# Fitting an antibody to RsfS, mutant by mutant

A lone lysine sits among aspartates and glutamates on one face of the ribosomal silencing factor RsfS from Eubacteriales. That face is our target, and the binder is an antibody Fv. All structures and binding effects here are computed predictions rather than experimental findings.

Target sequence: MLTDSKKLAMEIAKIIDDKKGQDICVLNIEHISSFADYFIIASGTSTRQVKAIADEIEDKLIEKGIFPDHKEGYDTGTWILLDYLSVVVHVFVEEERHFYNLERVWKDAINENIDKA

Starting antibody: VH: DVQLQESGPSLVKPSQTLSLTCSVTGDSVDSGAWSWIRKFPGNRLEYMGYVGFLGPKFYNPSLKSRISITRDTSKNQYYLDLNSVTTEDTATYYCANRSGPYWGQGTLVTVSA VL: DIVLTQSPATLSVTPGNSVSLSCRASQSVSYRLHWYQQKSHESPRLLIKYASVLESGIPSRFRGRGRGTRFRLSINSVETEDFGMYFCQQVYRDNPTFGGGTKLEIK

In silico complex, binder last:
């Protein structure tokens, strides 16, 4: 049974893909987290692209009446967080992504590819 | 239901540090982003900064060298420290969640010799 | 920082009439603009989020419009409880700046 969290996560992943975001990970963390169901991790090639991806996610979801609880890191643009409560989005410049390595921290997460619709 | 409440001194001397506490009930201080905002005489609002979900912080550049915002998970509180205050720091101080629906009642802090 | 300019500074209205308040941003914020009401001796109250979306519990006589740099808050048939200060806030940048406010007062 698809949850609203999964639908939202896959929709966000699609938006990132349409904006040419790279290395898109959709991680199901329901079984290991008490406050989010999904992490989405993606890369942009520059801070400008990272900001553009974040802006597009917000703009598209606002049109659907979906708003983030908060946003962090926008002005520097090396790591932008969009918190949609059940879905948390991380968009990195590639160098910053390797430094934090969130995929390894959440190694028990279930990776759900966007291409397997 | 989320509730926020400011506490701290109402009078601070110039050059001292202004220290305020926000007590949060109905949500965890670790699970969101938590702000300090102040309102000057004359109704001007200034966003001071926040402490965020993974620990990132933002400070208003006008306050950068003087401001610190921290949190304590065990008490479910977050704090404002504003160093080297002057009379221009006299304002009503609010704690609030960053997305905006939840605000404390505000606390007036007067900076006077 | 993004500067928000609110006009008019003061707006006098007879209850029952409608008003419109303006907020102009120094650069585009797309839809990322909130409206707050603040009455005397109260904390700010979120009215409108993301330019046009009414916050839960806010009466439908409040309406927000705009995108980019120009935004308006409308109040249809002003009630006596509506008098007070109104602030816009952009939520685009890390410093989510406020406008200078419009005072809505009884005519």
């Amino acid at each position: 049974m698809l949850t609203d969290s999964k639908k939202l996560a896959m929709e966000i992943a699609k938006i990132i893909d349409d904006k040419k975001g790279q290395d898109i990970c959709v991680l199901n963390i329901e079984h290991i987290s008490s406050f989010a169901d999904y992490f989405i991790i993606a890369s942009g090639t520059s801070t400008r692209q990272v900001k553009a991806i974040a802006d597009e996610i917000e703009d598209k979801l606002i049109e659907k009446g979906i708003f983030p609880d908060h946003k962090e890191g926008y002005d520097t643009g090396t790591w932008i967080l969009l918190d949609y409560l059940s879905v948390v989005v991380h968009v990195f410049v590639e160098e910053e992504r390797h430094f934090y390595n969130l995929e390894r921290v959440w190694k028990d997460a279930i990776n759900e590819n966007i291409d397997k619709a | 239901d989320v509730q926020l409440q400011e506490s701290g001194p109402s009078l601070v001397k110039p050059s001292q540090t202004l220290s305020l506490t926000c007590s949060v009930t109905g949500d965890s201080v670790d699970s969101g982003a938590w702000s300090w905002i102040r309102k000057f005489p004359g109704n001007r609002l200034e966003y001071m900064g926040y402490v965020g979900f993974l620990g990132p912080k933002f400070y208003n550049p006008s306050l950068k060298s003087r401001i610190s915002i921290t949190r304590d998970t065990s008490k479910n509180q977050y704090y404002l420290d504003l160093n080297s205050v002057t009379t221009e720091d006299t304002a009503t101080y609010y704690c609030a969640n960053r997305s905006g629906p939840y605000w404390g009642q505000g606390t007036l802090v007067t900076v006077s010799a | 920082d993004i500067v928000l300019t609110q006009s008019p500074a003061t707006l006098s209205v007879t209850p029952g009439n409608s008003v419109s308040l303006s907020c102009r941003a120094s650069q585009s914020v797309s839809y990322r603009l909130h409206w707050y009401q603040q009455k005397s001796h109260e904390s700010p109250r979120l009215l409108i989020k993301y330019a046009s979306v009414l916050e839960s519990g806010i009466p439908s006589r409040f309406r927000g419009r705009g995108r980019g740099t120009r935004f308006r808050l409308s109040i249809n048939s002003v009630e006596t409880e509506d008098f007070g200060m109104y602030f816009c806030q952009q939520v685009y940048r890390d410093n989510p700046t406020f406008g200078g406010g419009t005072k809505l007062e009884i005519k």

Numbering runs sequentially along each chain, not by an antibody scheme. Antibody residues are labelled heavy or light, and all others belong to the target. Each mutant is built on the baseline, the best design so far.

## Mutant 1: heavy 53 and light 30

We start with F to V at heavy position 53 and S to R at light position 30. The phenylalanine rests on target F35 and makes a backbone hydrogen bond to E72, while the serine hydrogen-bonds to D59.

Taken together, the mutations appear to strongly favor predicted binding, and both enter the baseline. The valine only grazes H70 and E72, but the arginine forms salt bridges with D55 and D59. A long, positive side chain probably suits this acidic helix.

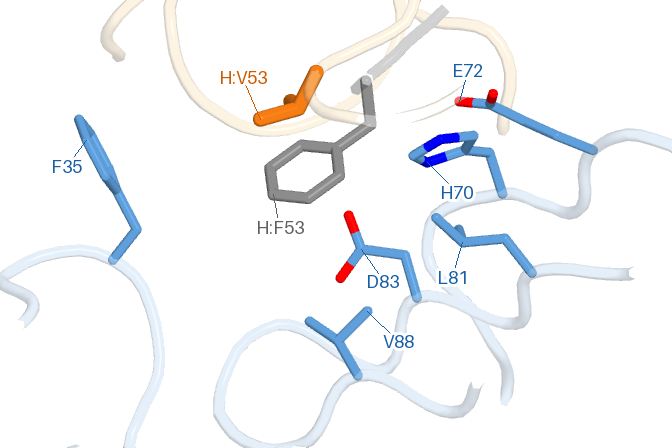
F to V at heavy position 53, with the old side chain gray, the new one orange, and target residues including F35, H70 and E72 blue. Here and below, any dashes link polar atoms that lie close in one sampled model; only those that persist from model to model count as bonds in the text.

## Mutant 2: light 30

R to S at light position 30 takes away the arginine that pairs with D55 and D59.

Against the target, this makes for a worse predicted binder, so the arginine stays. Serine holds only D59, and a restored contact between light Y31 and target I62 does not compensate. This isolates the arginine's benefit, which likely comes from its salt bridges.

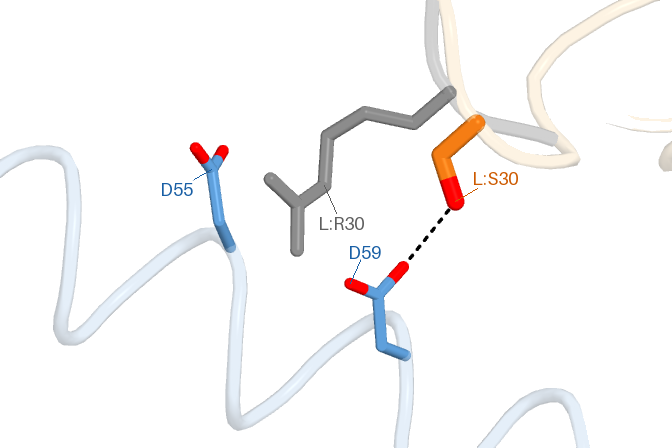
R to S at light position 30, beside target D55 and D59.

## Mutant 3: heavy 50 and 55

Consider Y to F at heavy position 50 with G to P at heavy position 55. The tyrosine lies against E72, and the glycine has no stable contact.

The pair improves modelled binding and is carried forward. Phenylalanine still meets E72, and proline reaches W79. Heavy V53 also settles against L81, and heavy L54 gains packing and a backbone hydrogen bond with E72. Proline may stiffen the loop against the target's strands, though either mutation could be responsible.

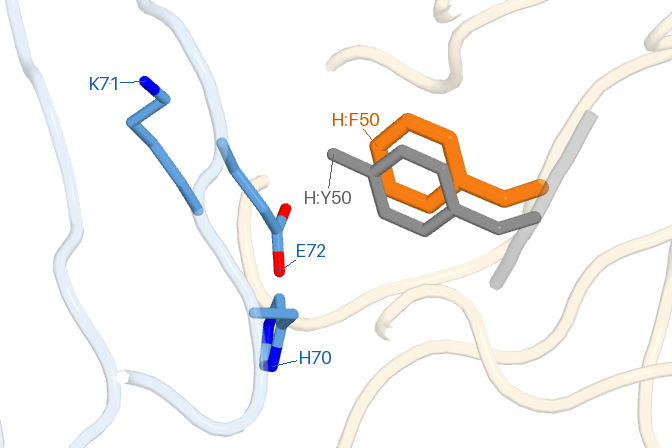
Y to F at heavy position 50, near target H70, K71 and E72.

## Mutant 4: light 50 and 94

The light chain takes Y to N at position 50 and D to Y at position 94. The original tyrosine covers I62 and F67, and the aspartate hydrogen-bonds to the backbone of Y74 and D75.

Versus the baseline, this mutant is predicted to bind far worse and is dropped. No reliable pose emerges, so lost hydrophobic cover and lost hydrogen bonds are only possible explanations.

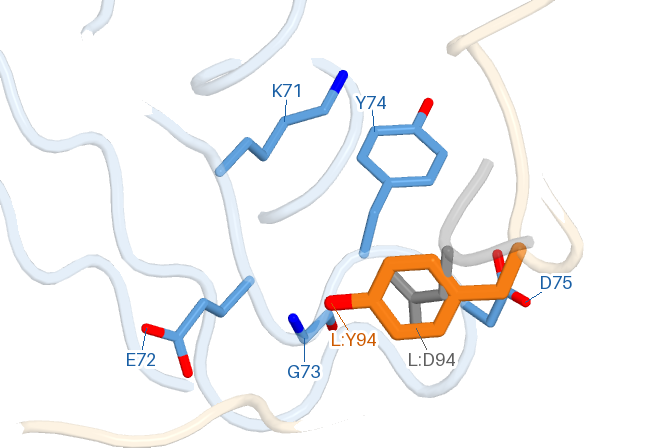
D to Y at light position 94, overlaid on the baseline pose near target G73, Y74 and D75.

## Mutant 5: light 49 and 94

D to Y at light position 94 returns, now with K to M at light position 49, where a framework lysine leans on F67.

Computationally, the mutant binds much less favorably than the baseline, which stands. Again its placement is uncertain. Suspicion falls on the shared mutation, although it is not tested alone.

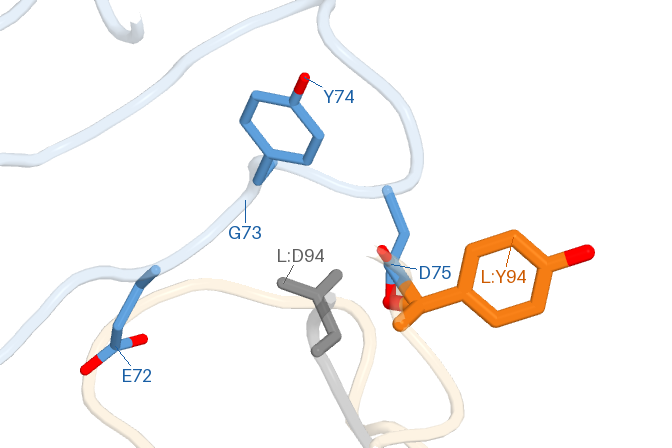
D to Y at light position 94, with target E72 through D75.

## Mutant 6: heavy 54 and light 92

Next come L to Y at heavy position 54 and Y to S at light position 92. The leucine touches E72, W79 and L81. The light tyrosine lies against D55 and Y74 and hydrogen-bonds to both.

Taken as a pair, these appear to strongly disfavor modelled binding, and neither is kept. Serine retains only a backbone hydrogen bond to K71. The new tyrosine meets F39, L81 and V88, but heavy V53 and heavy P55 lose contacts. Either the missing light-chain ring or the disturbed heavy loop could explain the drop.

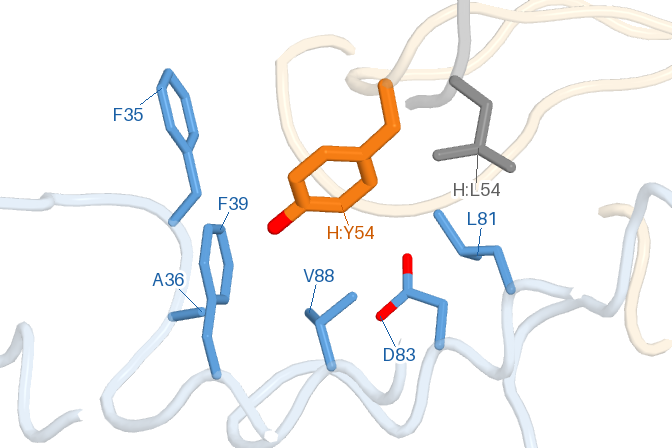
L to Y at heavy position 54, with the baseline overlaid on the new pose near target F39, L81 and V88.

## Mutant 7: heavy 50 and light 30

F to H at heavy position 50 changes the ring resting on E72, and R to N at light position 30 replaces the partner of D55 and D59.

The result is a worse predicted binder, so the baseline holds. Histidine hardly reaches E72, and asparagine only hydrogen-bonds to D59. As with serine, the missing positive charge is a likely cost.

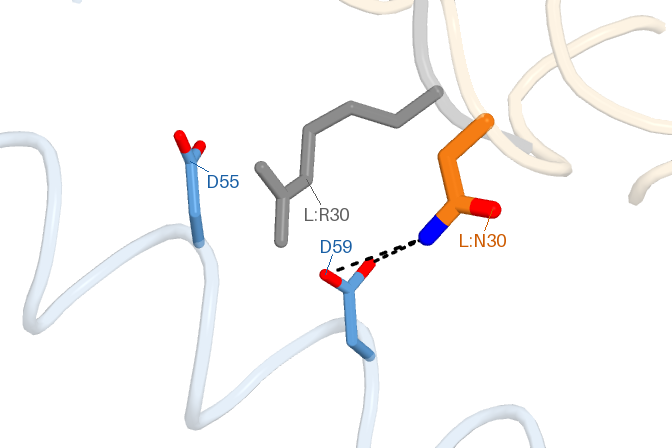
R to N at light position 30, beside target D55 and D59.

## Mutant 8: heavy 54 and light 31

Consider L to E at heavy position 54 with Y to T at light position 31. The leucine sits against E72, W79 and L81, while the tyrosine just brushes D59.

The pair leaves predicted binding about the same and is not adopted. Glutamate skims F35 and L81, and threonine skims I62. Heavy V53 loses contacts, but heavy A33 gains a backbone hydrogen bond to D69 and heavy F50 meets H70. Such trades may cancel out.

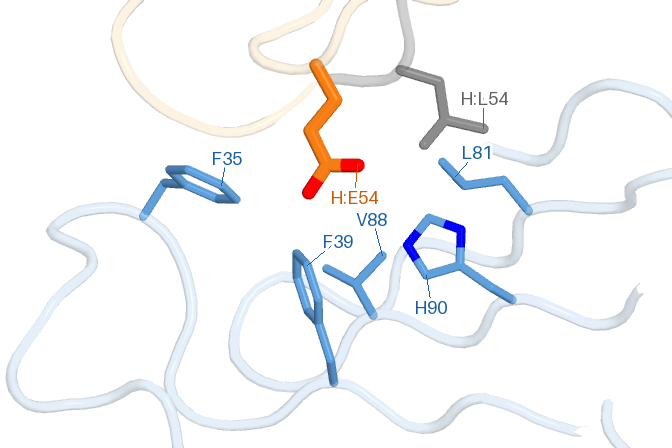
L to E at heavy position 54, with the baseline overlaid on the new pose near target F35 and L81.

## Mutant 9: heavy 32 and light 31

This mutant combines G to L at heavy position 32 with Y to F at light position 31. The glycine faintly contacts D69, H70 and D83, as the tyrosine does D59.

Versus the baseline, it is expected to bind worse and is set aside. Leucine presses on D69 and L85, while phenylalanine finds no steady partner. Heavy V53 and heavy L54 lose their backbone hydrogen bonds to E72, perhaps because the added bulk shifts their loop.

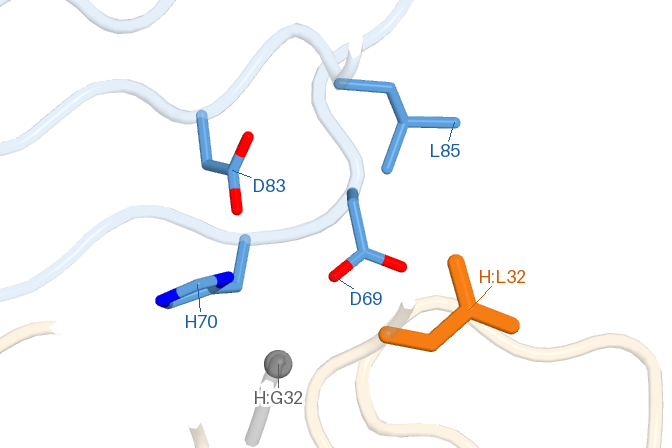
G to L at heavy position 32, among target D69, H70, D83 and L85.

## Mutant 10: heavy 32 and light 92

G to S at heavy position 32 changes the same glycine, while Y to N at light position 92 replaces the ring contacting D55 and Y74.

Computationally, this binder compares very unfavorably with the baseline and is discarded. Serine gains a hydrogen bond to D69, but asparagine only grazes K71 and Y74. Light R30 also loses its salt bridge to D55, hinting that the tyrosine helps organize its surroundings.

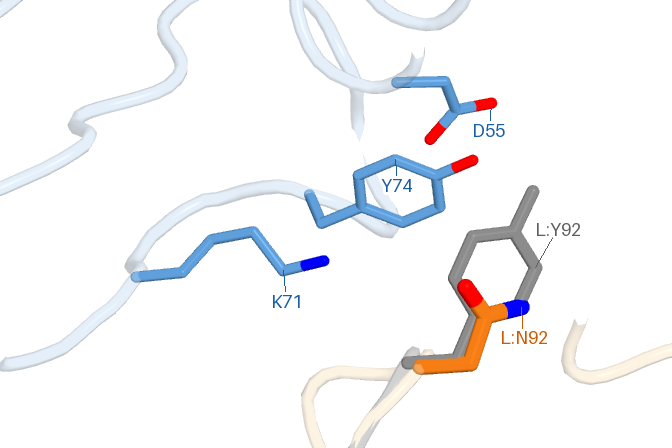
Y to N at light position 92, near target D55, K71 and Y74.

## Mutant 11: heavy 99

S to Y at heavy position 99 replaces a serine that touches D69 and hydrogen-bonds to its backbone.

Taken on its own, the mutation appears to favor predicted binding, and it joins the baseline. Tyrosine lies against H70 and K71, and light V91 gains a backbone hydrogen bond to K71. The broad ring probably offers enough packing to outweigh the serine's lost bond.

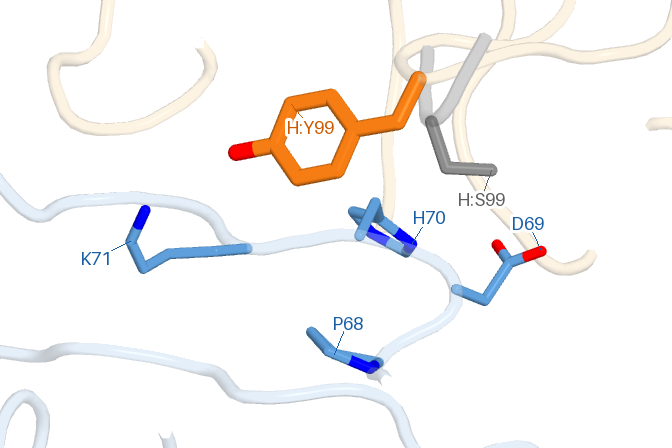
S to Y at heavy position 99, alongside target P68 through K71.

## Mutant 12: light 92 and 94

The light chain takes Y to G at position 92 and D to E at position 94. The tyrosine spans D55 and Y74, and the aspartate holds the backbone of Y74 and D75.

Against the target, these make for a far worse predicted binder, and both are dropped. Glycine scarcely meets K71 and Y74, and light R30 again loses its bridge to D55. The longer glutamate bonds to the backbone of G73 and Y74 instead. Lost packing and altered reach may both matter.

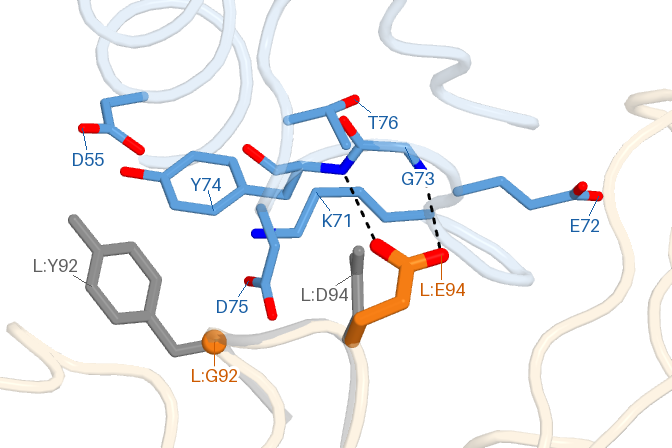
Y to G at light position 92 and D to E at light position 94, near target D55, K71, Y74 and D75.

## Mutant 13: light 31 and 94

Consider Y to W at light position 31, which brushes D59 and I62, with D to P at light position 94, the partner of Y74 and D75.

The pair greatly worsens modelled binding, leaving the baseline in place. There is no trustworthy pose to explain why. Proline cannot reproduce the aspartate's side-chain hydrogen bonds, but the bulky tryptophan might also interfere.

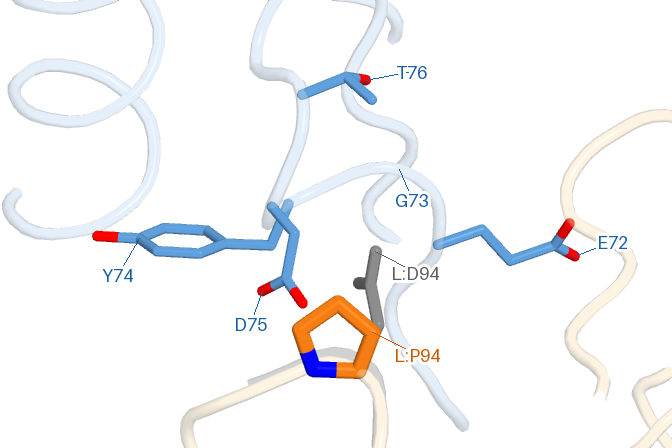
D to P at light position 94, overlaid on the baseline pose near target G73, Y74 and D75.

## Mutant 14: light 32 and 93

Here the light chain takes R to Y at position 32 and R to K at position 93. The first arginine forms salt bridges with D55, E58 and D59. The second rests on Y74 and pairs with D75.

Versus the baseline, the mutant is predicted to bind worse, so both arginines stay. Tyrosine holds only E58, and lysine touches D75 without a salt bridge. Light R30 loses D55 too. Weaker charge pairing is the likely cause.

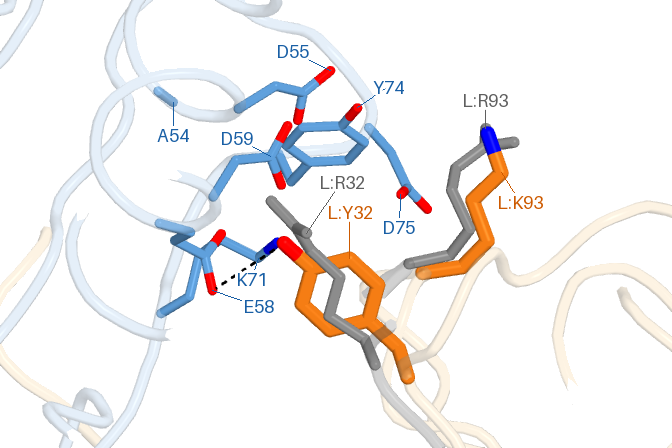
R to Y at light position 32 and R to K at light position 93, with target D55, E58, D59, Y74 and D75.

## Mutant 15: heavy 52 and 54

The heavy chain takes G to R at position 52 and L to R at position 54. The glycine just reaches E72, and the leucine contacts E72, W79 and L81.

Computationally, this mutant binds far less favorably than the baseline and is not kept. Heavy R52 forms salt bridges with E72 and D83, but heavy R54 has no stable contact and heavy V53 loses its hold on E72 and L81. The new charge pairs apparently cannot make up for a poorly seated loop.

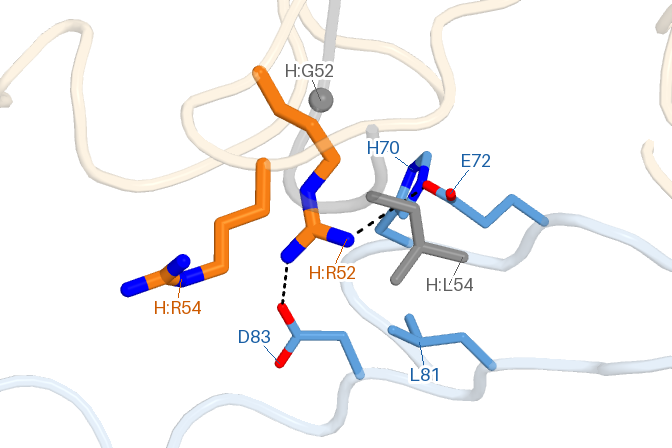
G to R at heavy position 52 and L to R at heavy position 54, with the baseline overlaid on the new pose near target H70, E72, L81 and D83.

## The best design

Mutant 11 is the overall best, with a confidently modelled interface and far better predicted binding than the start. Its heavy chain carries Y to F at position 50, F to V at 53, G to P at 55 and S to Y at 99. Its light chain carries S to R at position 30.

Final antibody: VH: DVQLQESGPSLVKPSQTLSLTCSVTGDSVDSGAWSWIRKFPGNRLEYMGFVGVLPPKFYNPSLKSRISITRDTSKNQYYLDLNSVTTEDTATYYCANRYGPYWGQGTLVTVSA VL: DIVLTQSPATLSVTPGNSVSLSCRASQSVRYRLHWYQQKSHESPRLLIKYASVLESGIPSRFRGRGRGTRFRLSINSVETEDFGMYFCQQVYRDNPTFGGGTKLEIK

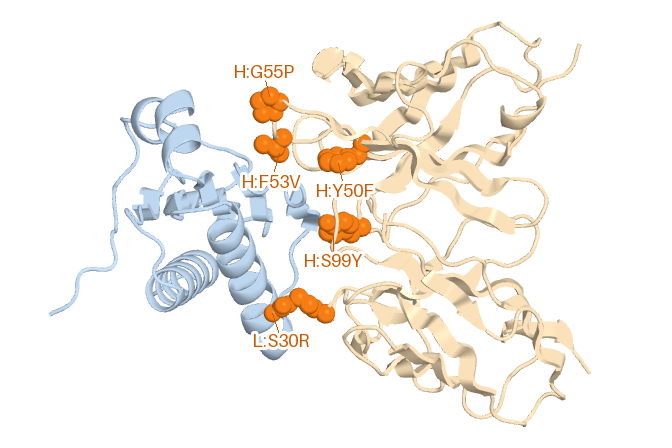
The final complex, with the target pale blue, the antibody pale orange and the mutated side chains as orange spheres.

## What RsfS wants from a binder

The predictions favor positive charge facing the helix that bears D55, E58 and D59: arginine at light 30 and probably light 32. Around target Y74 and D75, they favor tyrosine at light 92, arginine at light 93 and aspartate at light 94, though that evidence comes from paired mutations.

Along the strands, they favor tyrosine at heavy 99 against H70 and K71. They also favor the nonpolar set of heavy F50, V53, L54 and P55 over target E72, W79 and L81, although glutamate at heavy 54 is tolerated in one pairing.

The changes to avoid appear to be shrinking light 92, replacing light 94, neutralizing the helix-facing arginines, and crowding heavy 32, 52 or 54. Even on this acidic surface, added positive charge seems to help only where the surrounding fit survives.